# Substitutions in a minibinder against a Rhodococcus YceI-like protein

The target was the lipid/polyisoprenoid-binding YceI-like domain-containing protein from Rhodococcus.

Target sequence: MTDMRTLRASDDNVLEVRTGVTGKASSMGHRLTLLMREWTATVSEKAGELIGVDVTVEVDSLTVTDGEGGVTPMFGPEKAMARSNALKTLHSKDFPTIHYVSTEVTGTDEGYRLTGTLTVHGTERPHTVDLRVARVQEQWRASFETTVTQTDFGIEPYSQMFGAMKVVDDVVVTFDAGL

Starting binder sequence: GFSEEEKEEILRAAAEYFEDNRPIILEALRRDRGLSPEDREREYERYKRKFMEGARKALEELR

Here is the predicted structure of the unmutated complex.
Amino acid sequence: MTDMRTLRASDDNVLEVRTGVTGKASSMGHRLTLLMREWTATVSEKAGELIGVDVTVEVDSLTVTDGEGGVTPMFGPEKAMARSNALKTLHSKDFPTIHYVSTEVTGTDEGYRLTGTLTVHGTERPHTVDLRVARVQEQWRASFETTVTQTDFGIEPYSQMFGAMKVVDDVVVTFDAGL
Amino acid sequence: GFSEEEKEEILRAAAEYFEDNRPIILEALRRDRGLSPEDREREYERYKRKFMEGARKALEELR
């Protein structure tokens, strides 16, 4: 008896990416928060235990929600430029989706360890996520934080000004959703 | 720090970056603020000026 259900992006189900800035002129760049506004996660359970996940994220749904630092405050035009640069860096027209499919799920003290395949920019890599499942007030919630290294997926981190300012290769991905 | 020549090159690259994004900036101004074509051009130039002023100040503070 395998039960399946679908989670989707919403105000309560949030998938974010945080980027850093490095280089000699890094103080001129923004550290960004990117919200992925369209994704679905198919969740498989057996006897009340998680046994599999299959997640698809729409790359074009990327929205810049915040930016710290930089030479100007993060206003609409700057967010639009940052989003455009992110989509070009990801070659979103050629690779419109990011995909994660678990190959193994094991229980942990705080939830589950997911082992699976992450596909970004047309490149597949093994990726492990520690999913925390906890009751918050009257709702079960699942969350994780993980690091994704852009160059592992053939992505050239966005660079400006002859390399004086560059996005940090490791990006931090966070997830928080109601079950 | 940066040499004076490096600072000049960075500022030139910053200006080129801003101009390369002109269509994106103008569209954001139209979509988000409903500006007329003339007002979009005016606001674009103000935004570019503020961006370049910020870049100059940041470079002056780097060693």

All structures and binding effects described here were computed, and none was measured.

## Round 1: Y17F/N21Q

In the binder's first helix, Tyr17 lost its hydroxyl and Asn21 was lengthened to glutamine. The starting binder had no reliable placement on the target, so neither residue had assignable contacts.

Predicted binding was weaker, and the starting design remained the parent sequence, the best design so far. The variant could not be placed reliably either, leaving the result unexplained.

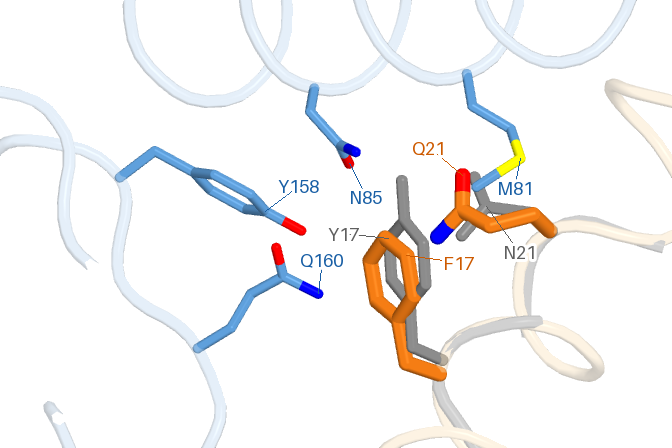
Y17F/N21Q with target Met81, Asn85, Tyr158 and Gln160; old side chains are gray, new ones orange and target residues blue. Throughout, dashed lines are the polar contacts of just the one model drawn; the text goes by what most predictions agree on, which may be fewer bonds.

## Round 2: A13V/L59F

Two nonpolar binder residues without known contacts were enlarged: Ala13 in the first helix and Leu59 in the second.

The pair was expected to reduce affinity and was discarded. The binding geometry remained uncertain, so the loss could not be traced to either side chain.

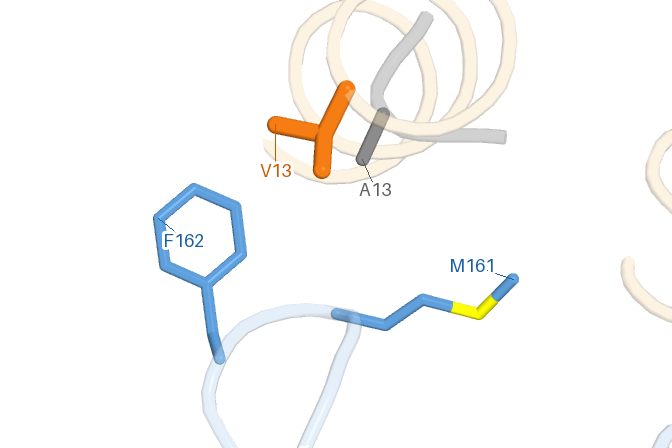
A13V with target Met161 and Phe162.

## Round 3: I10H/N21M/I25V

Along the binder's first helix, Ile10 became a more polar histidine, Asn21 a nonpolar methionine and Ile25 a smaller valine. Their original partners were undefined.

Predicted binding was weaker than for the parent sequence, which was retained. No dependable interface emerged to show why.

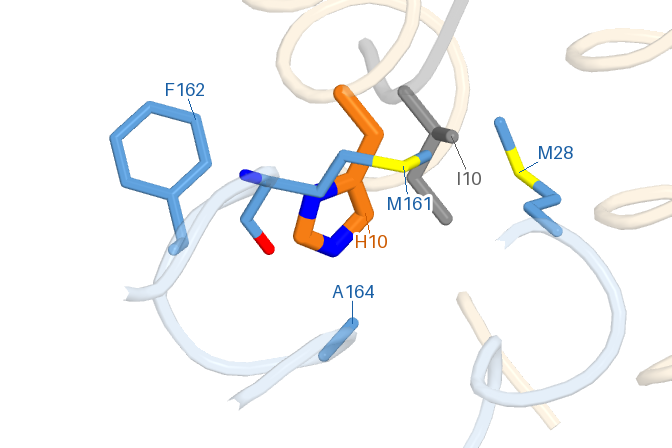
I10H with target Met28, Met161, Phe162 and Ala164.

## Round 4: N21R/I24L/F51T

This round put a positive charge at binder position 21, swapped Ile24 for its isomer and replaced the second-helix Phe51 with a small, polar threonine. None of the old residues had established contacts.

These substitutions were expected to reduce affinity and were not kept. The binder's position was still unresolved, and the cause was unclear.

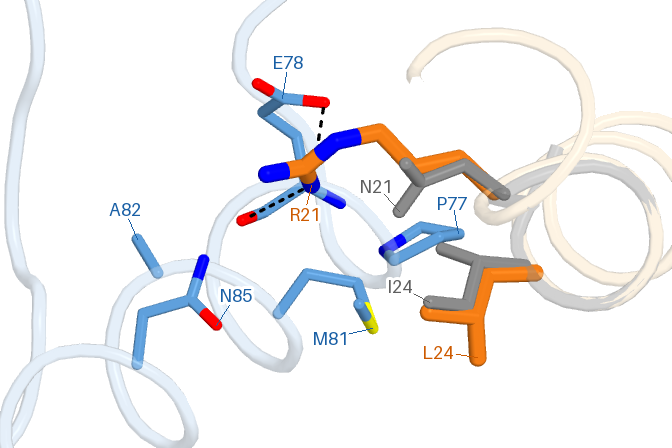
N21R/I24L with target Pro77, Glu78, Met81 and Asn85, the old binder superimposed on the new pose.

## Round 5: A28Y/L29Y/G54A

Tyrosines replaced binder Ala28 and Leu29 in the first helix, and alanine replaced Gly54 in the second. The old residues had no defined partners.

Predicted binding was much stronger, and the variant became the parent sequence. The binder now adopted a credible pose: its Tyr28 lay against target Gly76 and Pro77, its Tyr29 only grazed Pro77, and its Ala54 met target Val71. Glycine and proline offer an exposed surface suited to a flat ring, while alanine adds a methyl group and favors a helix more than glycine does. Both effects may have helped, but their contributions were not separated.

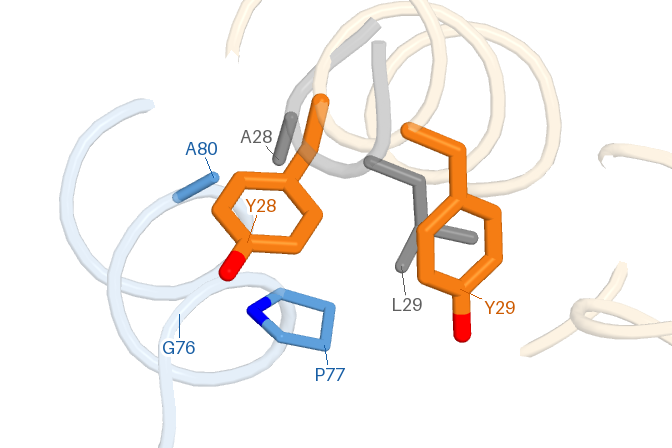
A28Y/L29Y with target Gly76, Pro77 and Ala80.

## Round 6: G1E/I10V/L62D

Acidic residues replaced binder Gly1 and Leu62, and Ile10 was shortened to valine. The Gly1 backbone had hydrogen-bonded to target Lys24, Ile10 had contacted target Met161 and Ala164, and Leu62 had rested on target Ala25.

The combination was expected to reduce affinity and was dropped. Neither acid held a steady contact, and Val10 met target Met28 instead. Binder Tyr17 gained contact with target Gln160, while binder Ala58 lost target Met28. Poorer anchoring of the binder's ends probably contributed.

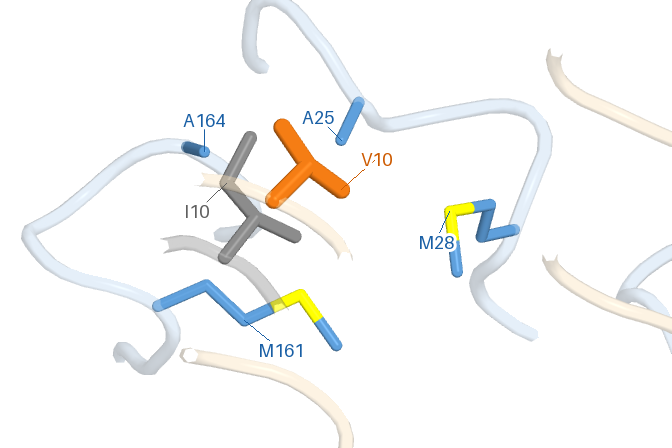
I10V with target Ala25, Met28, Met161 and Ala164.

## Round 7: F2I/Y47R

Binder Phe2, which lay against target Lys24 and Ala25, became isoleucine. Arginine replaced the second-helix Tyr47, which had contacted target Pro77, Glu78 and Met81 and hydrogen-bonded to Glu78.

Predicted binding was weaker, so the parent sequence stood. Arg47 formed a salt bridge with target Glu78 but lacked the ring's packing, and Ile2 kept only target Lys24. Binder Tyr29 settled onto target Pro77, but the Gly1 hydrogen bond and the contact of binder Ile24 with target Met81 disappeared. An added charge pair apparently did not compensate for the lost contacts.

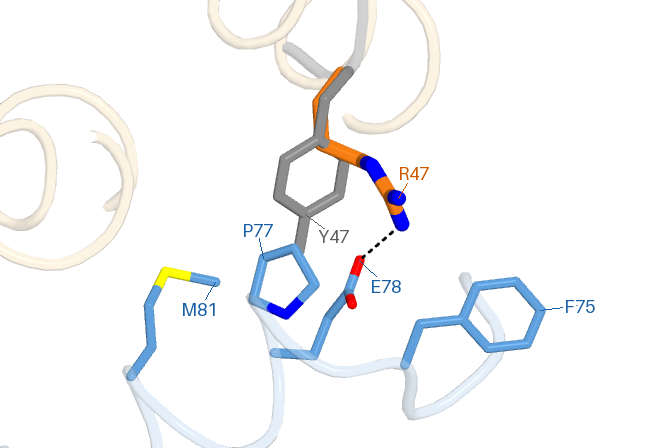
Y47R with target Phe75, Pro77, Glu78 and Met81.

## Round 8: N21Q/I25L/F51Y

Binder Asn21 and Ile25, both touching target Met81, became glutamine and leucine. Binder Phe51, which sat on target Val71 and Thr72, gained a hydroxyl.

The set was expected to enhance affinity and was carried forward. All three positions kept their partners and added one: Gln21 hydrogen-bonded to target Asn85, Leu25 reached target Pro77, and Tyr51 reached target Met161. Binder Tyr28 also extended to target Ala80. These conservative changes probably refined an existing fit. N21Q had been part of an unfavorable pair in round 1, so any benefit from it may depend on the surrounding sequence.

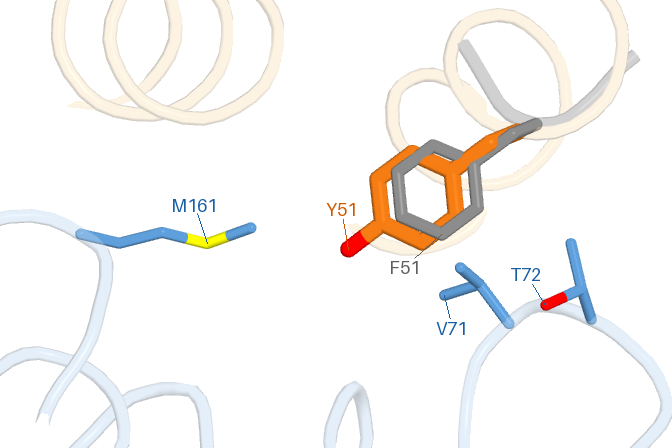
F51Y with target Val71, Thr72 and Met161.

## Round 9: E6L/Y51I

Leucine replaced binder Glu6, a first-helix residue that formed a salt bridge with target Lys24. Isoleucine replaced binder Tyr51, which spanned target Val71, Thr72 and Met161.

Predicted binding was much weaker, and neither substitution was kept. Leu6 merely brushed target Lys24, and Ile51 retained only target Thr72. Leucine cannot pair with a charge, and isoleucine lacks the reach of an aromatic ring; either loss could have driven the decline.

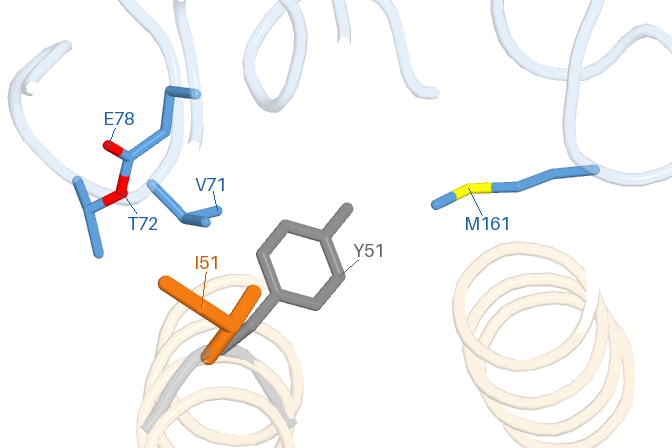
Y51I with target Val71, Thr72, Glu78 and Met161.

## Round 10: F2I/A54G/L62H

Binder Phe2, Ala54 and Leu62 became isoleucine, glycine and histidine. On the target, Phe2 had touched Lys24 and Ala25, Ala54 had touched Val71, and Leu62 had touched Met28.

The changes were expected to reduce affinity and were set aside. Ile2 again lost target Ala25, Gly54 scarcely reached target Val71, and His62 had no stable partner. Elsewhere, binder Ala14 and Ala55 gained target Met161 and Met28, respectively, and binder Tyr47 hydrogen-bonded to target Thr72, while binder Tyr17 and Ala58 lost target Met81 and Met28. This rearrangement seemingly failed to offset the thinner nonpolar packing at the substituted sites.

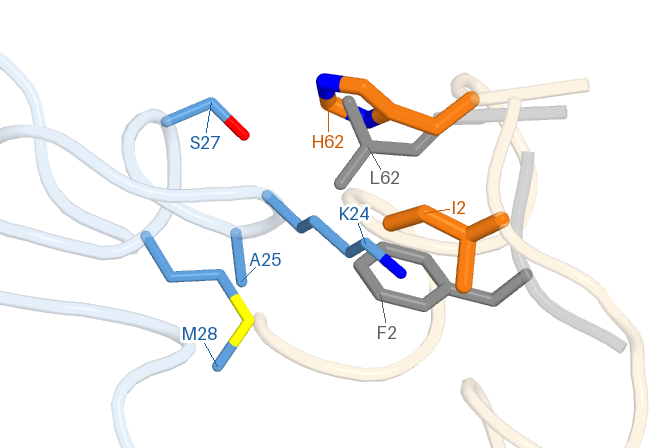
F2I/L62H with target Lys24, Ala25, Ser27 and Met28.

## Round 11: F18V/Y28K/Y51H

Three binder aromatics were exchanged for valine, lysine and histidine. Phe18 had contacted target Met81, Tyr28 had covered target Gly76, Pro77 and Ala80, and Tyr51 had met target Val71, Thr72 and Met161.

Predicted binding was far weaker, leaving the parent sequence unchanged. The variant could not be positioned with confidence. Removing large rings from three patches at once plausibly left too little nonpolar surface to hold it.

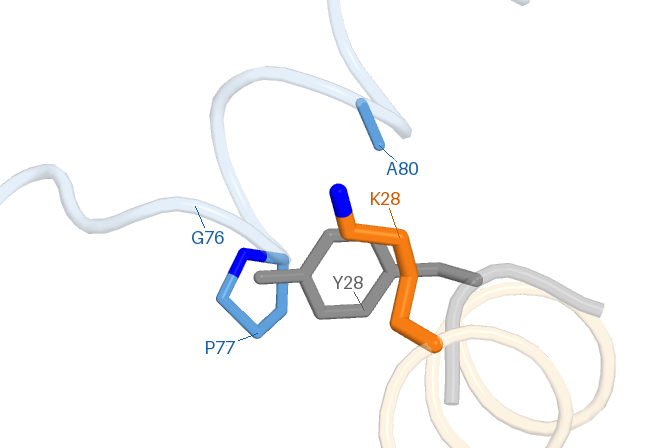
Y28K with target Gly76, Pro77 and Ala80.

## Round 12: F2V/I24Q/Y28R

Valine replaced binder Phe2, beside target Lys24 and Ala25, and glutamine replaced binder Ile24, beside target Ser84. Arginine took the place of binder Tyr28 over target Gly76, Pro77 and Ala80.

Together they were expected to reduce affinity sharply and were rejected. No trustworthy pose remained. As with lysine in round 11, a flexible, charged side chain may have suited the uncharged patch around target Pro77 poorly, although neither was tested alone.

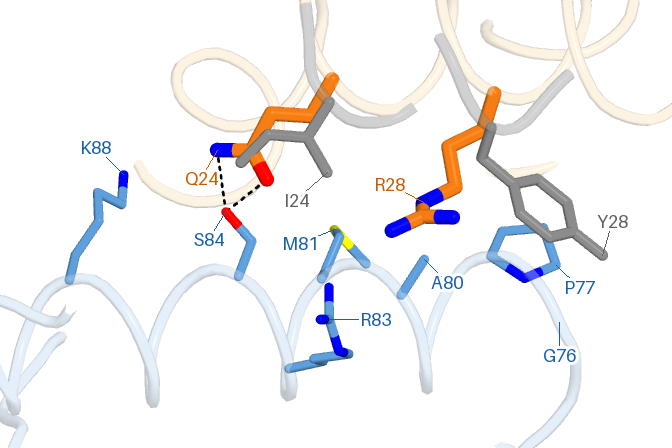
I24Q/Y28R with target Gly76, Pro77, Ala80 and Ser84.

## Round 13: Y17H/L25E/Y51R

Binder Tyr17, which touched target Met81 and Gln160 and hydrogen-bonded to Asn85, became histidine. Binder Leu25, on target Pro77 and Met81, became glutamate, and binder Tyr51, on target Val71, Thr72 and Met161, became arginine.

The variant had much weaker predicted binding and was discarded. Its contacts could not be assigned. Burying a charge costs favorable interactions with water, so placing two against largely nonpolar surfaces was a likely cause.

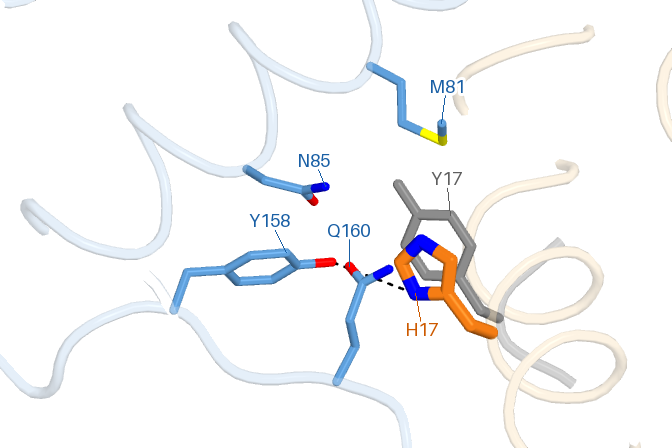
Y17H with target Met81, Asn85, Tyr158 and Gln160.

## Round 14: I24V/Y47F

Binder Ile24, which contacted target Ser84, was shortened to valine. Binder Tyr47 lost its hydroxyl; it had lain against target Thr72, Pro77 and Met81 and hydrogen-bonded to Glu78.

Predicted binding was stronger, and this variant became the parent sequence. Val24 touched both target Ala80 and Ser84, while Phe47 rested on target Pro77, Glu78 and Met81. Taken with round 7, this suggested that the ring at position 47 mattered more than a polar bond to target Glu78. The smaller valine may also have fitted the target helix better, and neither substitution could be credited alone.

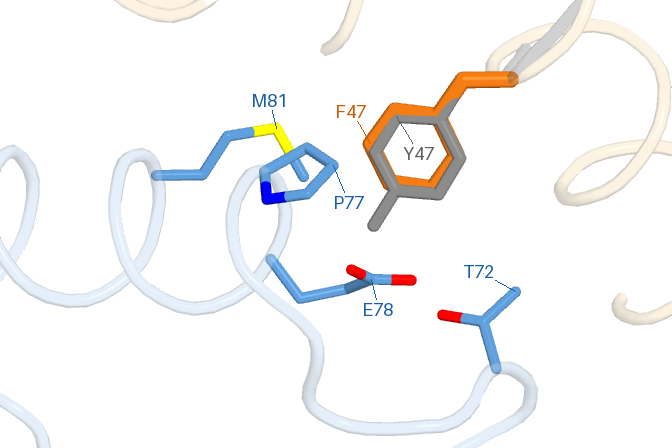
Y47F with target Thr72, Pro77, Glu78 and Met81.

## Round 15: E9D/L25R/Y28F

Binder Glu9, which lay against target Phe162, was shortened to aspartate. Arginine replaced binder Leu25 on target Pro77 and Met81, and phenylalanine replaced binder Tyr28 on target Gly76, Pro77 and Ala80.

These substitutions were expected to reduce affinity greatly and were not adopted. The binder no longer had a well-defined position. A charge at position 25 was again a plausible cause, though the two subtler changes could not be excluded.

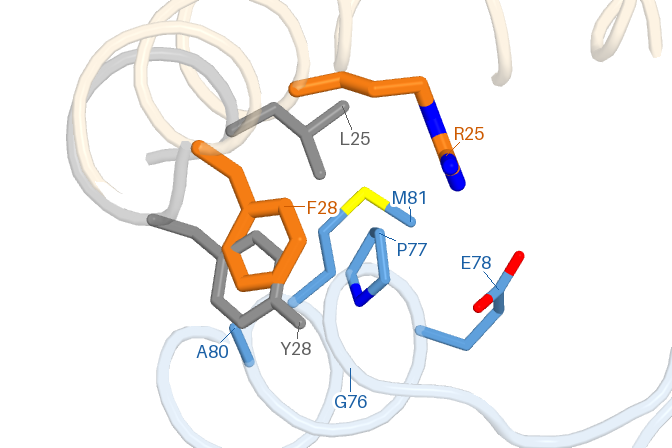
L25R/Y28F with target Gly76, Pro77, Glu78, Ala80 and Met81.

## Round 16: Q21T/L25M/Y29V

Binder Gln21, Leu25 and Tyr29 became threonine, methionine and valine. Gln21 had touched target Met81 and hydrogen-bonded to Asn85, Leu25 had bridged target Pro77 and Met81, and Tyr29 had only skimmed Pro77.

Predicted binding was much weaker, and the parent sequence was kept. Without a reliable pose, contacts offered no explanation. Threonine may have been too short to reach target Asn85, methionine is more flexible than leucine, and two added β-branched residues could have destabilized the binder's helix.

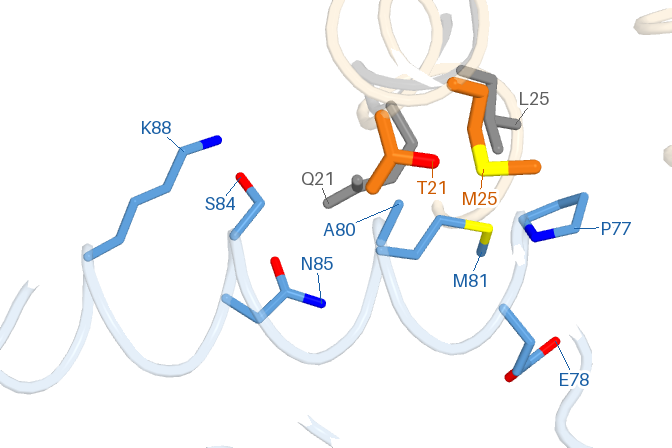
Q21T/L25M with target Pro77, Met81, Ser84 and Asn85.

## Round 17: L25R/Y29F/L62P

Arginine replaced binder Leu25 on target Pro77 and Met81, and phenylalanine replaced binder Tyr29 at the edge of Pro77. Binder Leu62, which contacted target Ala25 and Met28, became proline.

The set was expected to reduce affinity substantially and was dropped. The binding geometry was again uncertain. Every variant with a charge at position 25 had fared similarly, consistent with a need for nonpolar packing there, although losing binder Leu62 may have added to the effect.

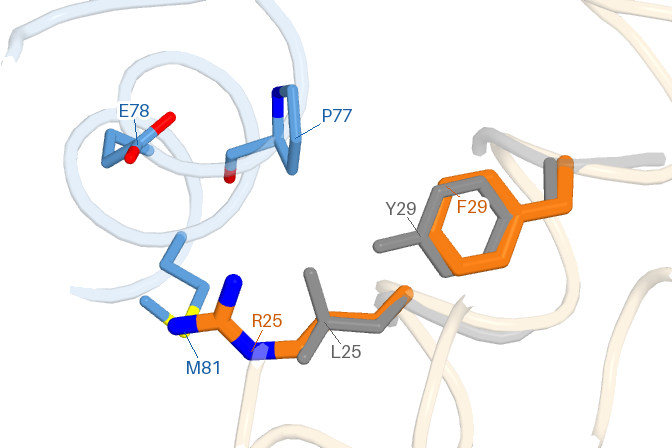
L25R/Y29F with target Pro77, Glu78 and Met81, the variant superimposed on the parent's pose.

## The final design and what the predictions favor

The best design came from round 14 and carried N21Q/I24V/I25L/A28Y/L29Y/Y47F/F51Y/G54A. Its predicted binding was much stronger than that of the starting binder, and its interface was modelled with confidence.

Final binder sequence: GFSEEEKEEILRAAAEYFEDQRPVLLEYYRRDRGLSPEDREREYERFKRKYMEAARKALEELR

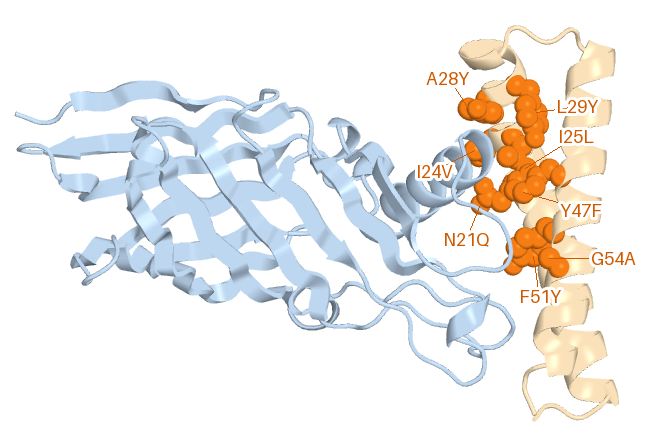
The final complex, with the target pale blue, the binder pale orange and side chains that differ from the start shown as orange spheres.

The predictions favored a largely nonpolar binder face against the target helix bearing Pro77 and Met81. Binder Tyr17, Phe18, Gln21, Leu25 and Phe47 surrounded target Met81, with Tyr17 and Gln21 also hydrogen-bonding to target Asn85. The preferred binder combination had a small hydrophobic residue at 24, leucine at 25, tyrosine at 28 and an aromatic ring at 47 that did not need a hydroxyl. Against the target loop at Val71 and Thr72, it had a six-membered aromatic ring at 51 and alanine at 54.

At the periphery, the predictions favored keeping the bulky, nonpolar binder Phe2 and Leu62, which with Ala58 and Leu59 covered the target patch of Lys24, Ala25 and Met28. Binder Glu9, Ile10 and Ala13 lined target Met161 and Phe162.

The predictions disfavored charges at binder positions 25, 28, 47 and 51, smaller replacements for the interface rings beyond removal of the hydroxyl at 47, and polar residues or proline at 62. Because every round combined substitutions, these preferences remain inferences about individual positions.